Researcher: Our target is a zinc finger CHC2-type domain-containing protein, and the site is awkward. Lysines and arginines crowd it, yet aromatic residues and a few acids sit among them. A binder has to answer the positive charge, cover the greasy parts and avoid setting acid against acid. What does each position need? Here are the sequences, residues counted straight along each chain.
Target: MTKEEIKDLYSMKDILERYRLPQPNRAGFICCPFHKEKTASMKIYKKDFNCFGCGANGDIFTFVMLMDGISFKEAYAALGGDYENSFSARLKIYQAQKKREMKRKTEEKLKRKRELNYLLMDVYRKWLDRLEPLSDAWADTYNALQYQEYLWELLNDPEECYEAIK
Starting nanobody, the first template: EVQLVESGGGLVQAGGSLRLSCAASGFSIDDYDMYWYRQAPGKEREWVAAILTDGGTEYADSVKGRFTISRDNSKNTVYLQMNSLKPEDTAVYYCNVDFEDEDTSAISYWGQGTQVTVSS

In silico complex, binder last:
Amino acid sequence: MTKEEIKDLYSMKDILERYRLPQPNRAGFICCPFHKEKTASMKIYKKDFNCFGCGANGDIFTFVMLMDGISFKEAYAALGGDYENSFSARLKIYQAQKKREMKRKTEEKLKRKRELNYLLMDVYRKWLDRLEPLSDAWADTYNALQYQEYLWELLNDPEECYEAIK
Amino acid sequence: EVQLVESGGGLVQAGGSLRLSCAASGFSIDDYDMYWYRQAPGKEREWVAAILTDGGTEYADSVKGRFTISRDNSKNTVYLQMNSLKPEDTAVYYCNVDFEDEDTSAISYWGQGTQVTVSS
């Protein structure tokens, strides 16, 4: 299994369970296992961690390396050996890869639509400066600009932007 | 573009109060957990408070009962009300949001910070 495939199988939550460590609190923190502390200072992300108390940080492999005192090669073998060649592990990896590709394509489309939107607003604003105020051409340009400004709000709204591009 | 801009810091006497603001742009604050951190000179950055998407709040033990995090979604702004300030609260205060999903690394955004100085 590749490094990327192993990362698709395991979250930091899964790694914490492997070591029988507590799950993060509601703010996303645990007490760092790599230095002595009473205050939870290690932030747990889905695939990464960062201890603000001691500076330990990295991905799931780094966590295993630090917990067990082992090399990357040994951590890779340990994590890869648990789920190697199972059908459900391969299916999970395939599904994660397809989801990532679809998300990448969607983000590229959103970027292109934002670029066009910005360009059109710039063009229409410049044309409004040159057209006879309240002429038919001015009014058409003004209305087009209003639509582009509305579209800008949609394309830059985290809740609506992905719907706005389809 | 995601941006966070902190303000409201200053010099205050011990026992005093300050209200910090974090103006966010490029995303809606009600969709993400929002955090305050602080960093004193020569020390590591430490978490202070969080306001979660469901409106729940969490605090570090060192500030619990003295600090209150809140938000105003109409202004896209997160606040930190700091009461009963102590000299040990002296730090640069940072606003933070993390963007993450199920299968990629988190992307952290930080403001430039606002200085809070508590004199004895």

Modeller: Everything I say about binding is computed, not measured: it is read from predicted complexes and how favorable their interfaces look. In the starting model, acids in the binder's CDR3 face target lysines K43, K99 and K103, CDR2 meets target R26, and framework residues Y37, W47 and W110 cover target F29, A27 and F52.

Researcher: Start in CDR3, with E102Y and A106L together. Does this candidate give better affinity than the template?

Modeller: No, much poorer predicted affinity, so the template stays. Binder E102 forms a salt bridge with target K99, and A106 packs against target Y45. With both changes the model no longer settles on a reliable placement. Tyrosine cannot supply the lost negative charge, which may matter, but the pair cannot be separated.

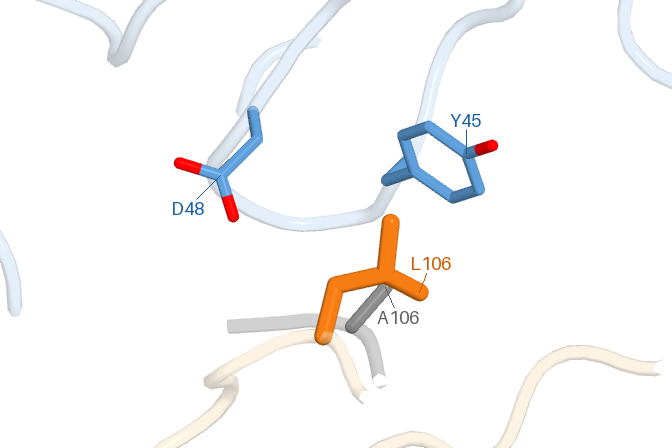
Close-up of A106L near target Y45 and D48, with the old side chain gray, the new one orange and the target blue, the variant laid onto the earlier design's pose. These views use one predicted model apiece and draw its polar contacts as dashes; a bond that most other predictions lack is treated as absent in the text.

Researcher: Next is D98E, also in CDR3. Would you classify it as affinity-enhancing, affinity-reducing or neutral?

Modeller: Strongly affinity-reducing, by prediction; the template is unchanged. D98 bridges to target K43 and both hydrogen-bonds and packs against target Y45. Glutamate keeps the charge, yet the predicted placement becomes unreliable. The only difference is a longer side chain, so I infer that this spot has little tolerance for extra length.

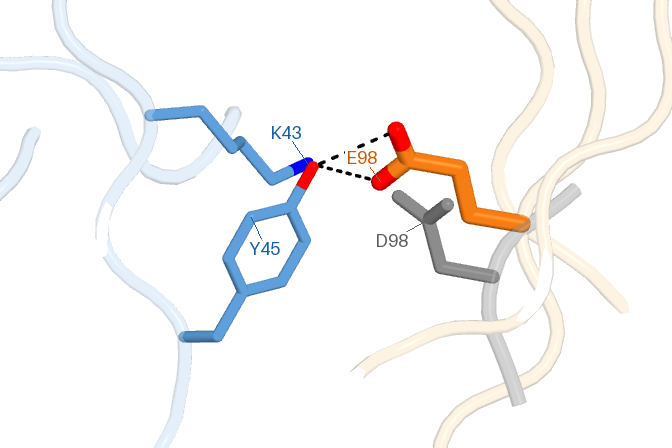
Close-up of D98E with target K43 and Y45.

Researcher: If G26R in CDR1 and D54T in CDR2 were adopted together, would they be worth keeping?

Modeller: No, predicted binding declines sharply, and the template stands. G26 has no steady contact with the target, while D54 forms a salt bridge with target R26. The candidate yields no dependable pose. Threonine has no charge to offer that arginine, a likely part of the loss, though G26R may contribute too.

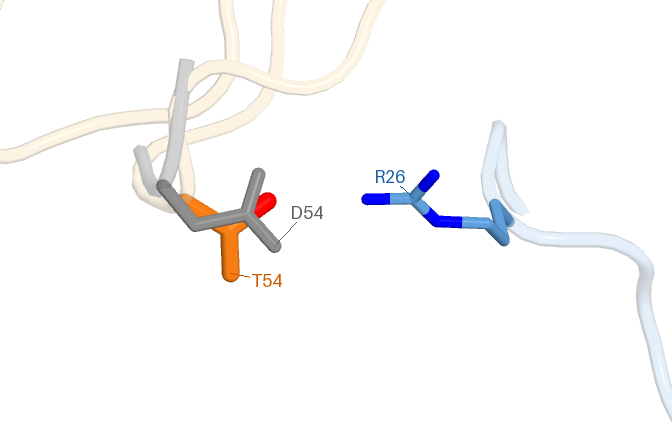
Close-up of D54T beside target R26, the variant laid onto the earlier design's pose.

Researcher: Now two CDR1 changes, S28W and Y35F. A gain or a loss, in your view?

Modeller: Seemingly a loss, on the predictions, so we keep the template. S28 only grazes target P158. Y35 does more: its side chain hydrogen-bonds to the backbone of target A27 and to target K43, and it packs on A27. The new pose is too uncertain to read. Phenylalanine lacks the hydroxyl needed for those hydrogen bonds, which may explain some of the drop; the share due to S28W is unknown.

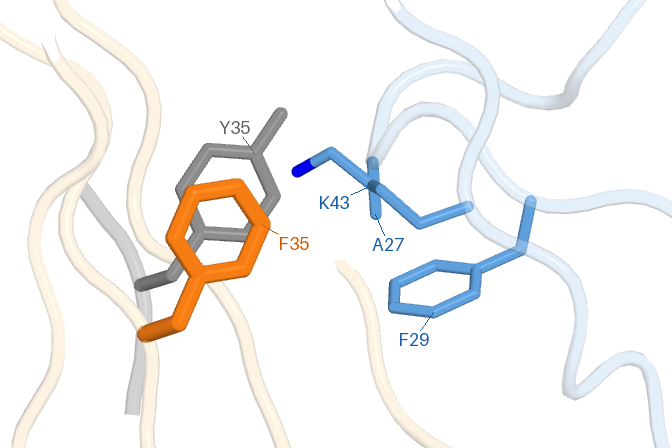
Close-up of Y35F with target A27, F29 and K43.

Researcher: Take S105Q alone, in CDR3. Does binding rise?

Modeller: No, it is predicted to stay about flat, and the template is retained. S105 hydrogen-bonds to target D48; Q105 packs against that same residue instead. One modest polar contact seems to stand in for another.

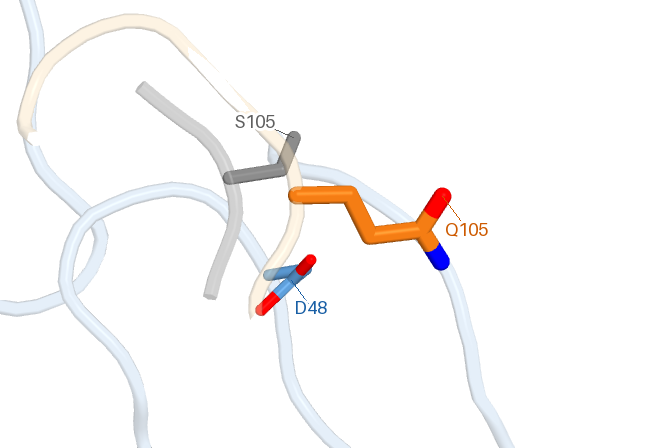
Close-up of S105Q with target D48.

Researcher: D30E in CDR1 comes with L52F in CDR2. Does the pair give better affinity than the template?

Modeller: Yes, better predicted affinity, and this candidate becomes the template. D30 sat close to target E159, acid near acid; E30 has no steady contact. L52 packed on target R26, whereas F52 covers both R26 and A27. Binder E44 also gains packing on F52 and G53 of the target. There are costs: Y35 loses its hydrogen bond to the A27 backbone, and E58 its salt bridge with R26. The broader aromatic surface at 52 is a plausible source of the gain, but the changes were made together.

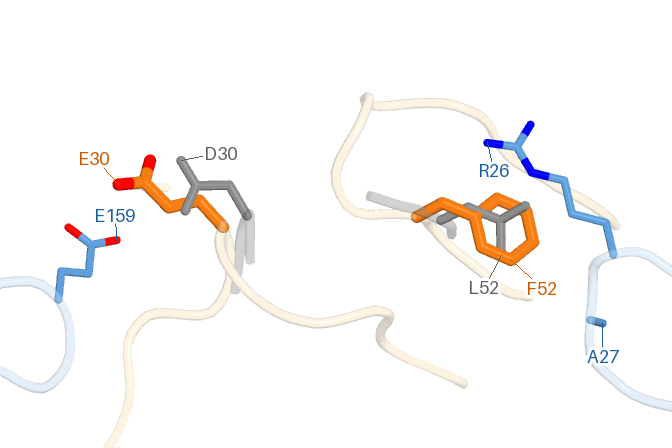
Close-up of L52F and D30E with target R26, A27 and E159.

Researcher: On that new template, how would you classify F27Y in CDR1 with S108M in CDR3?

Modeller: Strongly affinity-reducing, by prediction, so the template holds. Residue 27 has no steady target contact before or after. S108 hardly reaches target Y45, while M108 packs against it. The contacts therefore show a small gain and do not explain the large loss.

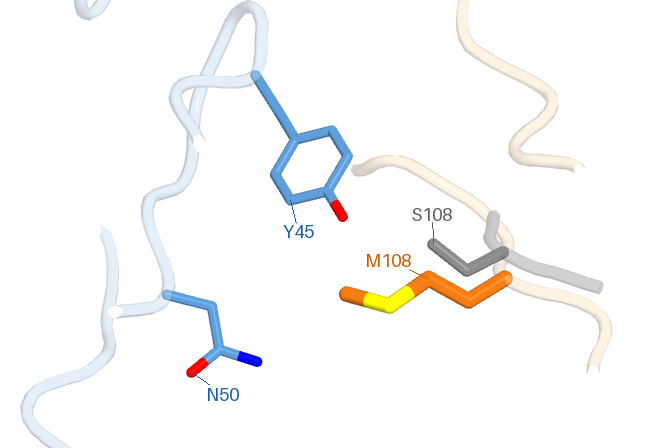
Close-up of S108M with target Y45 and N50.

Researcher: Suppose we adopt E30Q in CDR1 and D98N in CDR3. Worth keeping?

Modeller: No, predicted binding declines, and the template remains. Residue 30 makes no steady contact in either form. At 98, asparagine still packs on target Y45 but loses the salt bridge with target K43, and Y35 no longer packs on target A27. Removing a negative charge opposite a lysine is the likeliest cause, though E30Q came along with it.

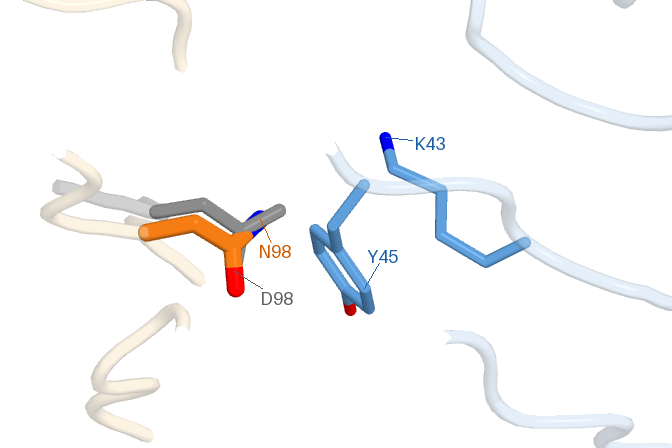
Close-up of D98N with target K43 and Y45.

Researcher: F52D puts an acid in CDR2, near target R26. Gain or loss?

Modeller: Seemingly a large loss, as modelled; F52 stays in the template. F52 packs on target R26 and A27, and with aspartate the predicted placement falls apart. Since this is a single change, the loss belongs to it. I infer that a nonpolar surface counts for more here than another charge near the arginine.

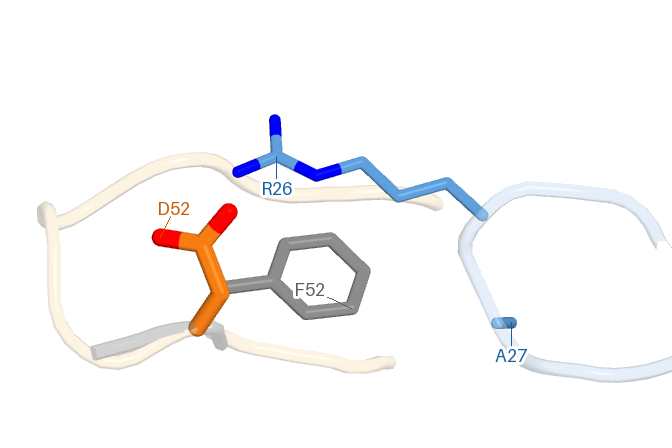
Close-up of F52D with target R26 and A27, the variant laid onto the earlier design's pose.

Researcher: Back in CDR3, consider E102D with D103Y. Does binding rise?

Modeller: Yes, it is predicted to rise, and both changes enter the template. E102 bridged to target K99; D102 instead bridges to target K46, and its backbone hydrogen-bonds to target K47. D103 packed on target R100, while Y103 packs on A96 and K99. An acid still answers a lysine, and the aromatic ring may suit the nonpolar parts of the helix. Which change matters more remains open.

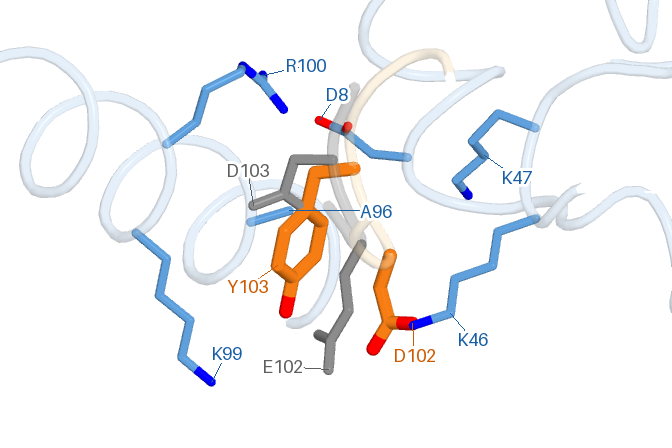
Close-up of D103Y and E102D with target D8, K46, K47, A96, K99 and R100.

Researcher: With those in place, does A106V give better affinity than the template?

Modeller: Yes, better predicted affinity, and V106 is carried forward. A106 packed on target Y45, with its backbone hydrogen-bonded to target D48. V106 keeps both and adds packing on D48. The change stands alone, so the credit is its own; a little more nonpolar bulk probably fills the contact better.

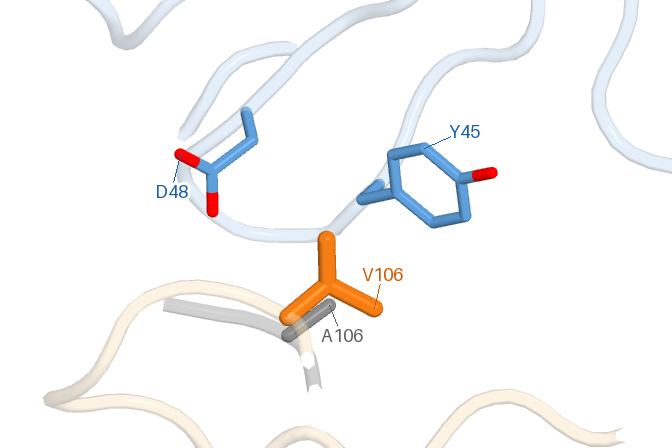
Close-up of A106V with target Y45 and D48.

Researcher: Classify D98N with S105N, both in CDR3.

Modeller: Strongly affinity-reducing, on the predictions; the template is unchanged. N98 keeps its packing on target Y45 but gives up the salt bridge with target K43. N105 hardly touches target D48, where S105 hydrogen-bonds. The missing charge at 98 probably hurts again, but both positions lose something.

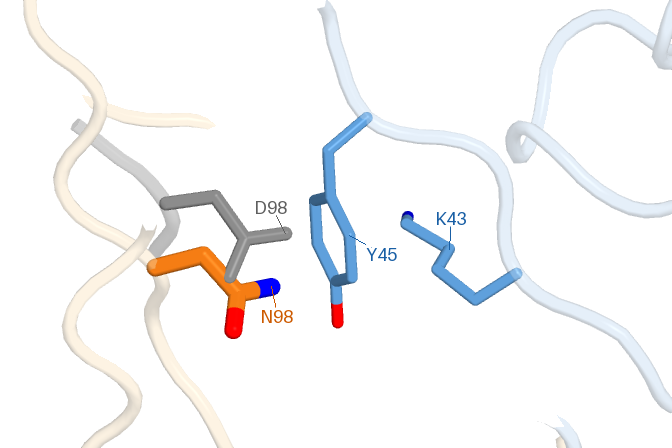
Close-up of D98N with target K43 and Y45.

Researcher: Would F27L, in CDR1, be worth keeping?

Modeller: Not especially; predicted binding barely changes, so F27 stays. Either side chain only brushes target P158, which fits a small effect from swapping one nonpolar residue for another.

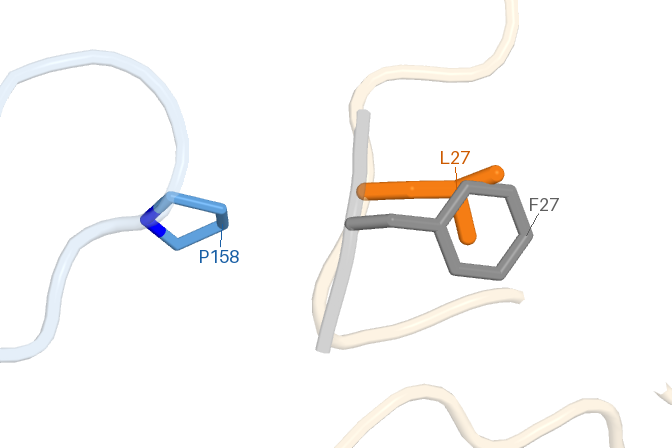
Close-up of F27L with target P158.

Researcher: And V106Y in CDR3, gain or loss?

Modeller: Seemingly a loss, by prediction, so V106 stays. Y106 still packs on target Y45 and D48, but the backbone hydrogen bond to D48 disappears, and Y103 stops packing on target R100. D98 gains a hydrogen bond to Y45, evidently not enough to compensate. Tyrosine is probably too bulky here.

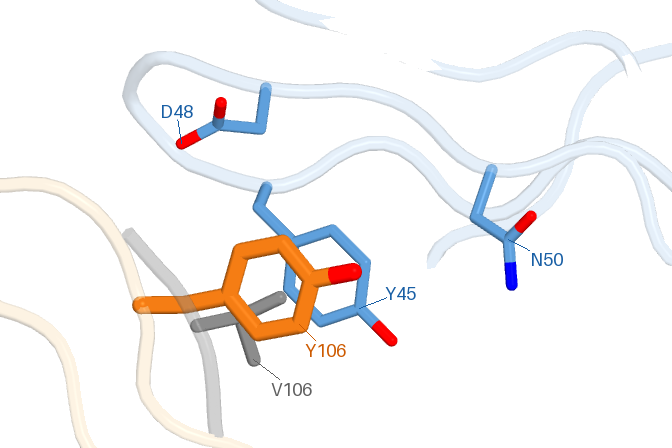
Close-up of V106Y with target Y45, D48 and N50.

Researcher: Then F52Y in CDR2 with E100L in CDR3. Does binding rise?

Modeller: No, it is predicted to fall sharply, and the template stands. F52 packs on target R26 and A27. E100 packs on target Y45 and K46, and its side chain hydrogen-bonds to the K46 backbone. The candidate gives no trustworthy pose. Leucine cannot make that hydrogen bond, a likely part of the problem, but F52Y may share the blame.

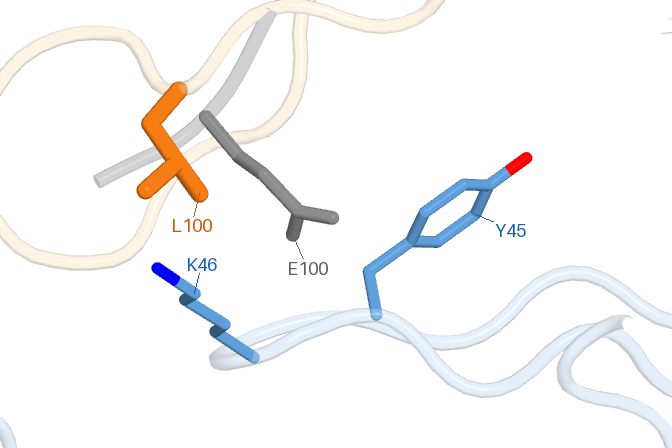
Close-up of E100L with target Y45 and K46, the variant laid onto the earlier design's pose.

Researcher: So which design comes out on top?

Modeller: The template as it now stands, carrying D30E, L52F, E102D, D103Y and A106V. It is predicted to bind far better than the starting nanobody, with a confidently modelled interface.
Best design: EVQLVESGGGLVQAGGSLRLSCAASGFSIEDYDMYWYRQAPGKEREWVAAIFTDGGTEYADSVKGRFTISRDNSKNTVYLQMNSLKPEDTAVYYCNVDFEDDYTSVISYWGQGTQVTVSS

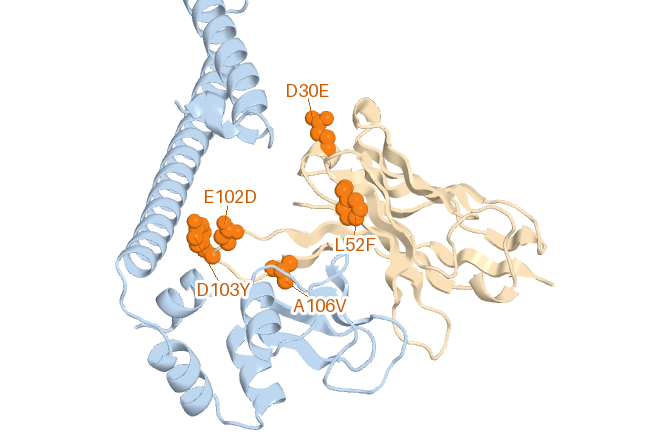
The whole complex, target pale blue and binder pale orange, with the side chains that differ from the start as orange spheres.

Researcher: What does this target want from a binder, then?

Modeller: The predictions favor well-placed acids against its lysines and arginines. At 98 they favor aspartate: glutamate alone fails, and asparagine does poorly in both pairs containing it. D54 facing target R26, E100 at K46, D101 at K103 and an acid at 102 also look worth keeping, though the tests at 54, 100 and 102 were all paired, and 101 was never varied.

Between the charges, the site favors nonpolar cover. Position 52 suits phenylalanine and rejects aspartate; tyrosine there is unresolved. Position 106 suits valine, with tyrosine too much and leucine tested only in a failed pair. Y103 appears useful along the target helix, and Y35 seems to earn its hydroxyl through target K43. Position 105 accepts serine or glutamine, and 27 accepts phenylalanine or leucine.

What to avoid is trading away a charge that faces a lysine, putting a charge where a greasy side chain is needed, or assuming that a larger side chain always packs better. Whether any of these designs binds in reality is still unknown.